Minibinder designs against a Rothia DUF6318 domain-containing protein

Target, a DUF6318 domain-containing protein from Rothia: MAALASSITRRTVLGMFSVASVLFTSGCSGAIVSAPVKPALAESPSPAESTTPVSGETTSPSASPTPAAKDYSGEAKLEKYDTSAGPYEPATKEHPAKNVPKPVVPEHMYEDSVAGMHATIAYYAACLTYLNITGDPSPIRALKWPNESYKSFEKMGAETKNGTLWYANPSFKIVLITPQPTQEGSQYRWPLRIINDLGSFAVKDGKYTELSPQDQHYDKEVVGLVNYQQGRWEFRWEGDEDDDPSPSVSPRAPQ

Starting binder: MSEEEKKAAHQEFEEFMEEKKEALKRMREELPGLSDEEREEQEKEIDRKELRMRFMKLIFFLLVQ

Folding the sequences together gives this model.
Amino acid sequence: MAALASSITRRTVLGMFSVASVLFTSGCSGAIVSAPVKPALAESPSPAESTTPVSGETTSPSASPTPAAKDYSGEAKLEKYDTSAGPYEPATKEHPAKNVPKPVVPEHMYEDSVAGMHATIAYYAACLTYLNITGDPSPIRALKWPNESYKSFEKMGAETKNGTLWYANPSFKIVLITPQPTQEGSQYRWPLRIINDLGSFAVKDGKYTELSPQDQHYDKEVVGLVNYQQGRWEFRWEGDEDDDPSPSVSPRAPQ
Amino acid sequence: MSEEEKKAAHQEFEEFMEEKKEALKRMREELPGLSDEEREEQEKEIDRKELRMRFMKLIFFLLVQ
Repeated sequence: MAALASSITRRTVLGMFSVASVLFTSGCSGAIVSAPVKPALAESPSPAESTTPVSGETTSPSASPTPAAKDYSGEAKLEKYDTSAGPYEPATKEHPAKNVPKPVVPEHMYEDSVAGMHATIAYYAACLTYLNITGDPSPIRALKWPNESYKSFEKMGAETKNGTLWYANPSFKIVLITPQPTQEGSQYRWPLRIINDLGSFAVKDGKYTELSPQDQHYDKEVVGLVNYQQGRWEFRWEGDEDDDPSPSVSPRAPQ
Repeated sequence: MSEEEKKAAHQEFEEFMEEKKEALKRMREELPGLSDEEREEQEKEIDRKELRMRFMKLIFFLLVQ
């Protein structure tokens, strides 16, 4: 029991950093195959009626009989920011970013709908970007988090908030892989990719450090787990420790 | 993840991070024995690894809630 539980936990932690280990060791051709599979994102603006306030239905396997559902795949982008602090000034070697646009809570973020779920995800990504730029975690309060998590965000942002650490142009993005989530009971699953970038440099305690691409970039596919509770979407992830979703004992021989 | 699995993951991560801290400490202890050029290069690598550890802490927190 203890040995098995320790083994599972160790594999989970190591899986989080496997991409990082590859980038650190370098040398190997880590060429990614990027399939440009989005030739026609010009989805038909179907008159999708947002009229399915379906209470407690199970996952529906087929969508043939209904109008085409909206395609939410791609980067979940927040629509509105508060720019009233003044013109944005990007970070430089001498100062952190100034007048950083602040995320605005979308009006429909709290709705029990896929649109509300998507808005929550977009706002979440924008809040983490804002935290990495400014060190200010306050926009995260509009999201559903345990109290312990908020203190952790405060700790993460503290050095940036007090001006002893900043990054060139950090961003945190969530790219949704499928057009719609899949429902399992009361929980939704949404395959997605998290992409965190720090930019080309960091300044810490007045010391400038150039960051190579391997030191600034994290890109991982995970499964988002989303639940509607107490008027808010709770958003979590489930790490994918194995690369092969269906590990086969008989490997296919490519001929 | 159960609460027990989260607690175990936090402990494993802290041990992992402590191992990295010890490795950095050894790299710093090596600095006096290096040539000036080697020392400058290793100091840059130490700085990059420290920032990398901070990045890993962010990722771990985001993935293990």

All structures and binding outcomes here are computed predictions, with no affinity measurements behind them.

Design 1. Mutating arginine 54 to phenylalanine and phenylalanine 61 to valine made the binder bind worse in the prediction. Position 54, in the second helix, gave up a salt bridge to the target's Glu159 and lay against Met156 instead, while the smaller Val61 no longer reached Met156. The binder also shifted on the target. Either mutation could have been responsible, and neither was kept.

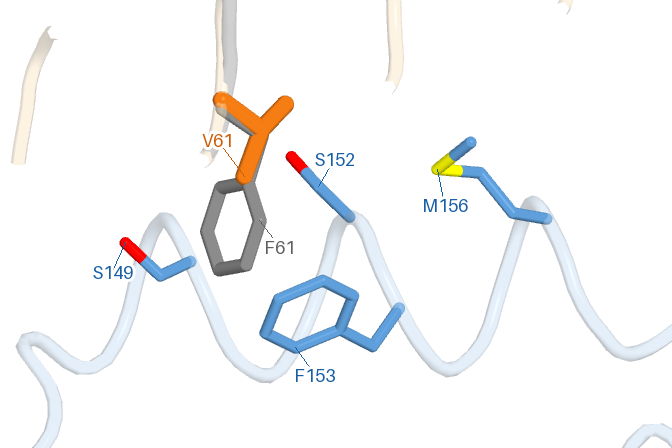
Phenylalanine 61 to valine near target Ser149, Ser152, Phe153 and Met156, with the old side chain gray, the new one orange and target residues blue. Dashes in these pictures mark polar contacts in a single prediction; the discussion ignores those that don't recur across predictions.

Design 2. Predicted binding after phenylalanine 16 to leucine remained comparable, and the parent was retained. This first-helix position exchanged contact with the target's Phe17 for contact with its Leu14. One hydrophobic pairing replaced another, which suggested that the ring was not essential.

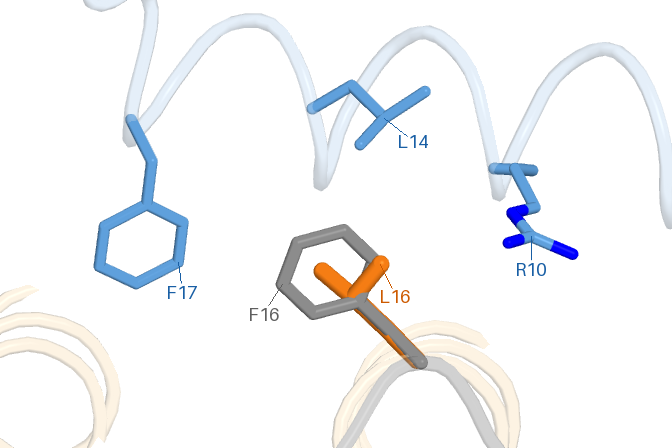
Phenylalanine 16 to leucine, with target Arg10, Leu14 and Phe17.

Design 3. The leucine 62 to phenylalanine form was predicted to perform worse than the parent and was dropped. Leu62 had nestled among the target's Leu128, Phe153 and Phe172. The ring lost Phe153 but reached Tyr124, Ile174, Ile194 and Trp237, and the residue made a backbone hydrogen bond to Trp237. These added contacts did not explain the loss, although the pocket may have fitted leucine more comfortably.

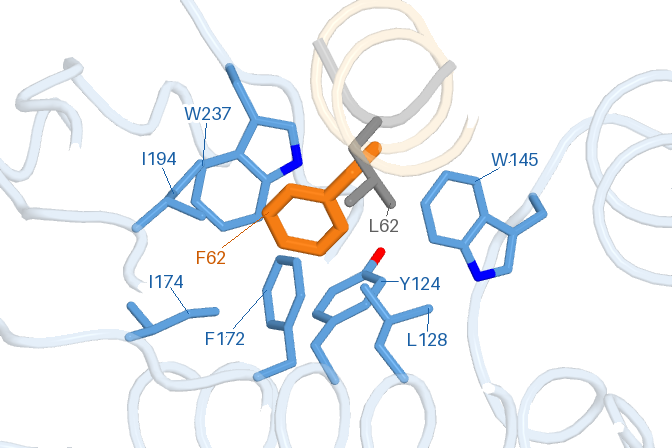
Leucine 62 to phenylalanine, with target Tyr124, Leu128, Phe172, Ile174, Ile194 and Trp237.

Design 4. Phenylalanine 13 to glycine was binding-neutral in the model and was not kept. Removing the side chain ended its contact with the target's Phe17. The binder settled differently, with its Phe16 against target Ala20 and its Arg52 against target Leu23, which may have compensated.

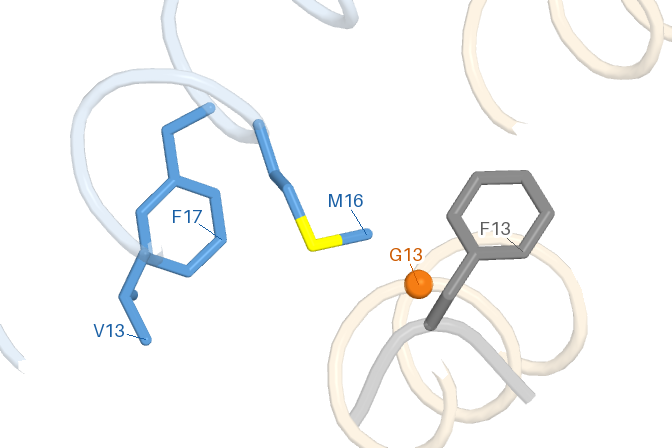
Phenylalanine 13 to glycine, with target Val13, Met16 and Phe17.

Design 5. Changing phenylalanine 16 to asparagine weakened predicted binding, so the parent stayed. Asn16 lost the target's Phe17 without finding a lasting partner, and the binder moved. Since leucine had been tolerated, the position appeared to need a hydrophobic side chain, for which a small polar amide was a poor substitute.

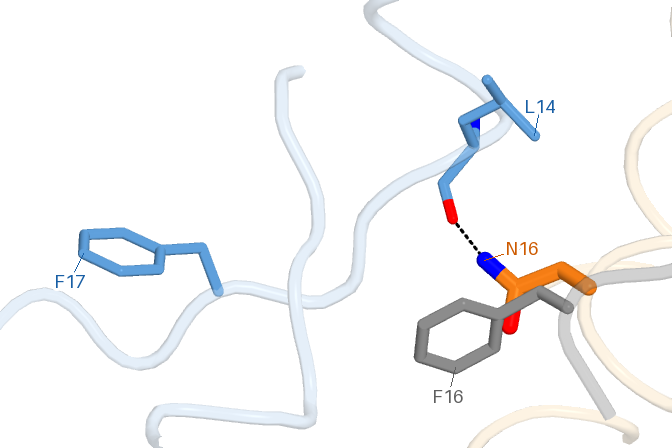
Phenylalanine 16 to asparagine, with target Leu14 and Phe17.

Design 6. Modelled binding after phenylalanine 61 to tyrosine stayed about level, and the mutation was set aside. Tyr61 held on to the target's Ser152 and Met156 but not Ser149 or Phe153, while the binder's Gln65 gained a hydrogen bond to target Tyr124. The site seemed to accept either aromatic ring.

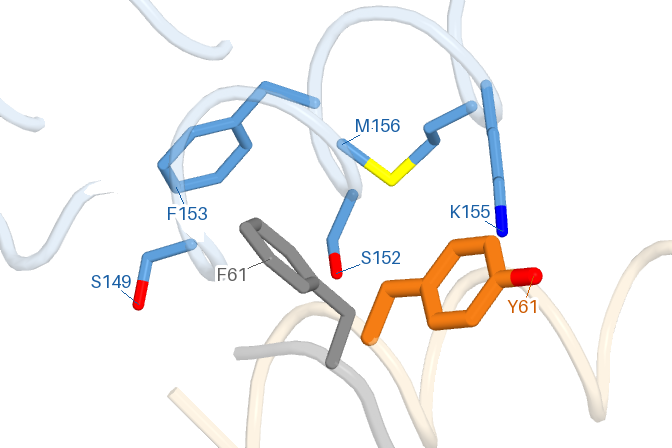
Phenylalanine 61 to tyrosine, with target Ser149, Ser152, Phe153 and Met156.

Design 7. The arginine 48 to methionine form was predicted to perform on a par with the parent, which was retained. A salt bridge to the target's Asp215 gave way to packing against its Thr209, Leu211 and Asp215. A long nonpolar side chain could apparently make up for the lost charge pair.

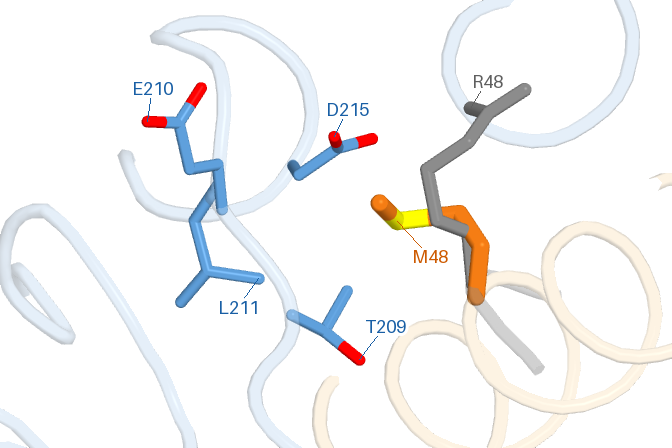
Arginine 48 to methionine, with target Thr209, Leu211 and Asp215.

Design 8. Methionine 1 to threonine with arginine 52 to phenylalanine was a predicted loss for binding, and both were discarded. The N-terminal residue only grazed the target in either form. Position 52 traded a hydrogen bond to the backbone of target Gln214 for hydrophobic contact with Ala20, Leu23 and Ile32, and the binder was displaced. That exchange seemed the likelier cause, but it was not tested alone.

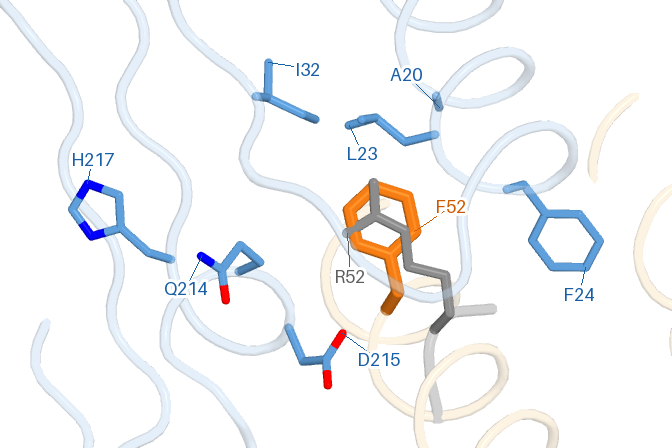
Arginine 52 to phenylalanine, with target Ala20, Leu23, Ile32 and Gln214.

Design 9. Mutating arginine 54 to lysine made the binder bind better in the prediction, and this design became the parent. Lys54 preserved the salt bridge to the target's Glu159 and the contact with Leu165, and added a hydrogen bond to the backbone of Met156. Its compact charged tip probably fitted between these polar partners better than arginine's broad one.

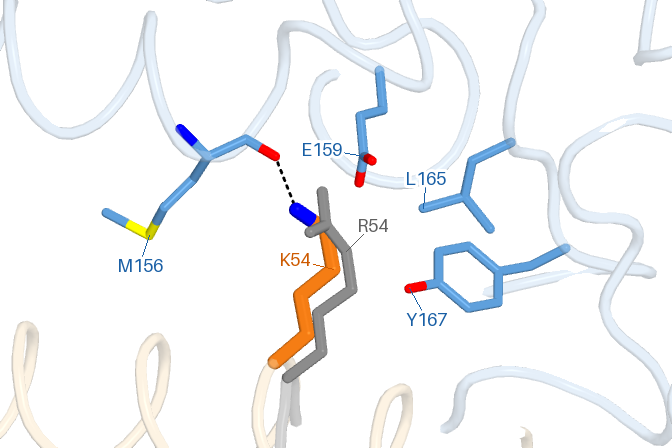
Arginine 54 to lysine, with target Met156, Glu159, Leu165 and Tyr167.

Design 10. Predicted binding after aspartate 47 to isoleucine and leucine 63 to phenylalanine improved, and both were carried forward. Ile47 gave up a salt bridge to the target's Lys207 but lay along Lys204, Lys207 and Thr209, where lysine's hydrocarbon stem can offer a nonpolar surface. The binder's Glu43 took over the charge pairing with Lys207. Phe63 kept the parent's contact with target Trp237 and also reached Thr12, Met16 and Glu238. The gain could not be assigned to either mutation alone.

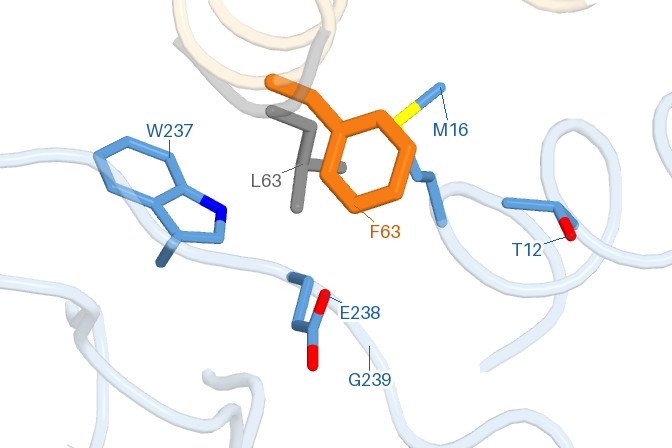
Leucine 63 to phenylalanine, with target Thr12, Met16, Trp237 and Glu238.

Design 11. The form with arginine 48 to alanine and phenylalanine 61 to glutamine was predicted to perform far worse than the parent and was dropped. Ala48 lost arginine's packing against target Thr209 and Asp215 and its hydrogen bond to the Glu210 backbone. Gln61 hydrogen-bonded to target Ser152 but left Ser149, Phe153 and Met156. Both positions had tolerated other large side chains, so lost packing at either or both was a plausible cause.

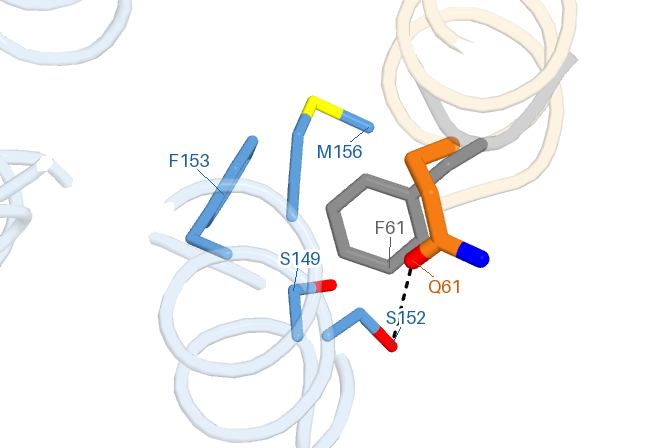
Phenylalanine 61 to glutamine, with target Ser149, Ser152, Phe153 and Met156.

Design 12. Lysine 44 to phenylalanine with glutamine 65 to asparagine was a loss for modelled binding, and the parent stayed. Phe44 still touched the target's Thr209 but no longer Lys207. At the C-terminus, the shorter Asn65 lost a hydrogen bond to target Ser149 and contact with Pro146. Insufficient reach may have mattered, though the two effects were not separated.

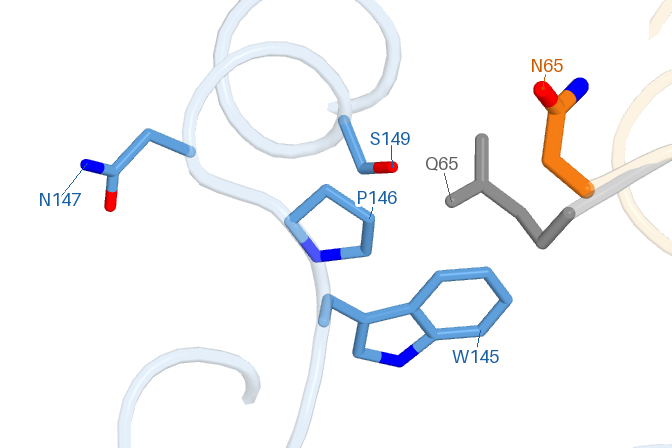
Glutamine 65 to asparagine, with target Trp145, Pro146 and Ser149.

Design 13. Changing methionine 56 to phenylalanine made no clear difference to predicted binding and was not kept. The side chain moved from the target's Phe17 to its Val19, Ala20 and Leu23. Meanwhile the binder's Glu12 lost its salt bridge to target Arg10, and Phe13 lost Phe17, possibly cancelling any benefit.

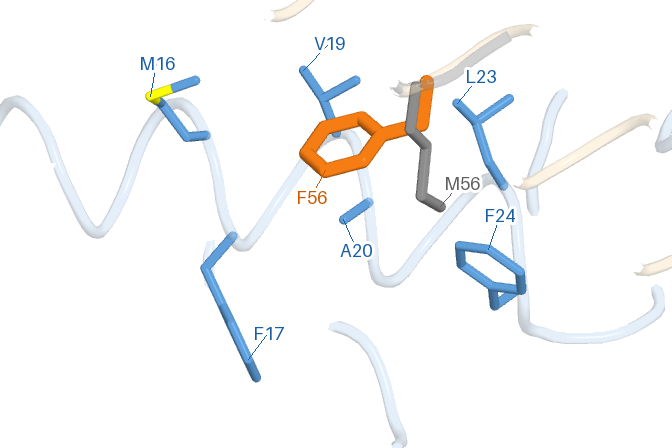
Methionine 56 to phenylalanine, with target Phe17, Val19, Ala20 and Leu23.

Design 14. Computed binding after lysine 54 to threonine deteriorated, so lysine was retained. Thr54 made no persistent contact, forfeiting the target's Glu159, Leu165 and Met156 backbone. This single mutation supported the inference that the position needed length and positive charge.

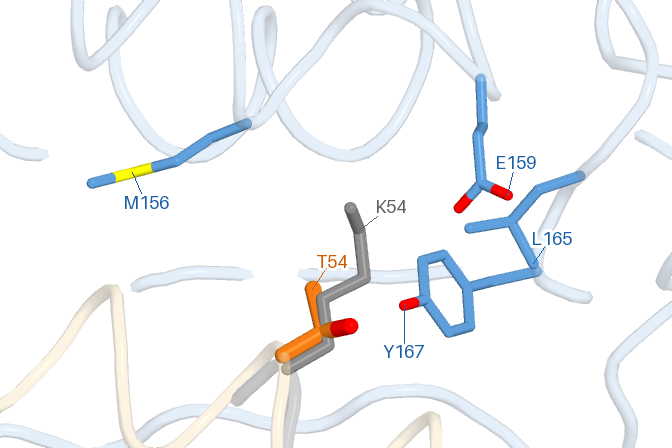
Lysine 54 to threonine, with target Met156, Glu159 and Leu165.

Design 15. The form with alanine 8 to phenylalanine and phenylalanine 55 to tyrosine was predicted to perform on a par with the parent, and neither was kept. Phe8 spread from the target's Thr9 onto its Ile8 and Arg10. Tyr55 stayed against target Tyr218 and swapped Asn196 for Leu23. The extra bulk brought no evident net benefit.

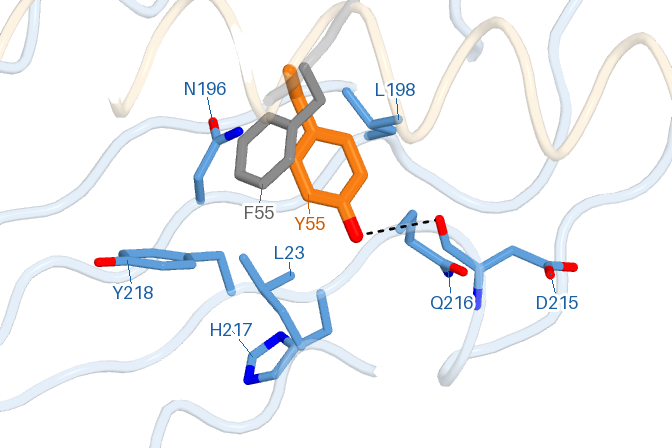
Phenylalanine 55 to tyrosine, with target Leu23, Asn196 and Tyr218.

Design 16. Phenylalanine 55 to threonine was a predicted gain for binding and was carried forward. Phe55 had rested against the target's Asn196 and Tyr218, whereas Thr55 only brushed these and Leu198. The binder's Arg52 gained contact with target Asp215. The contacts did not readily explain the gain, though a smaller residue may have eased crowding.

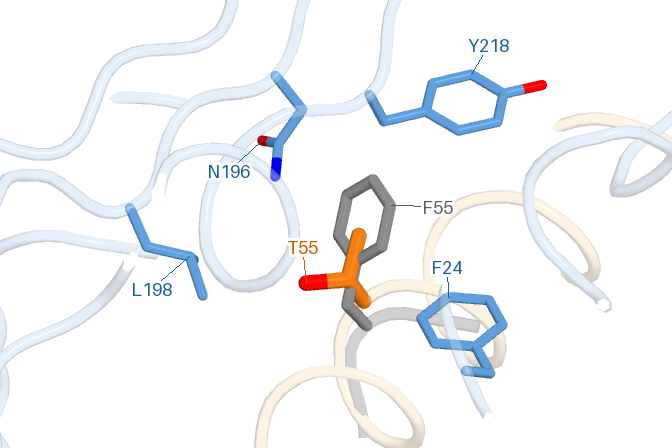
Phenylalanine 55 to threonine, with target Asn196, Leu198 and Tyr218.

Design 16 was the best overall, carrying Ile47, Lys54, Thr55 and Phe63. It was predicted to bind far better than the starting binder, with a confidently modelled interface.

Final binder: MSEEEKKAAHQEFEEFMEEKKEALKRMREELPGLSDEEREEQEKEIIRKELRMKTMKLIFFLFVQ

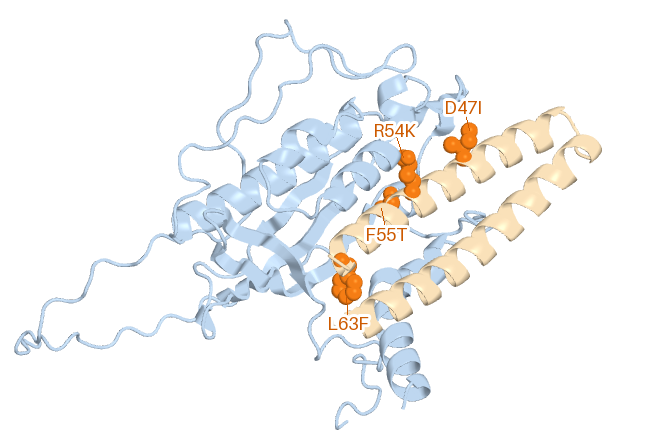
The final complex, with the target pale blue, the binder pale orange and side chains that differ from the start as orange spheres.

The predictions favored an interface carried mainly by the binder's second helix, ending in a hydrophobic cluster. This had an aromatic ring at 61 against target Phe153 and Met156, leucine at 62 among target Leu128, Phe153 and Phe172, and phenylalanine at 63 by target Met16. Phe63 was supported only jointly with Ile47, which lay along target Lys204 and Lys207. Lysine suited position 54 opposite target Glu159, and the smaller threonine suited 55. Position 48 accepted a long side chain, charged or not, and first-helix position 16 accepted either hydrophobic residue.

The predictions argued against phenylalanine at 62, threonine at 54 and asparagine at 16. Paired mutations also cast doubt on nonaromatic residues at 61, alanine at 48, phenylalanine at 44, 52 or 54, and shortening Gln65. Added bulk and contacts did not reliably improve predicted binding.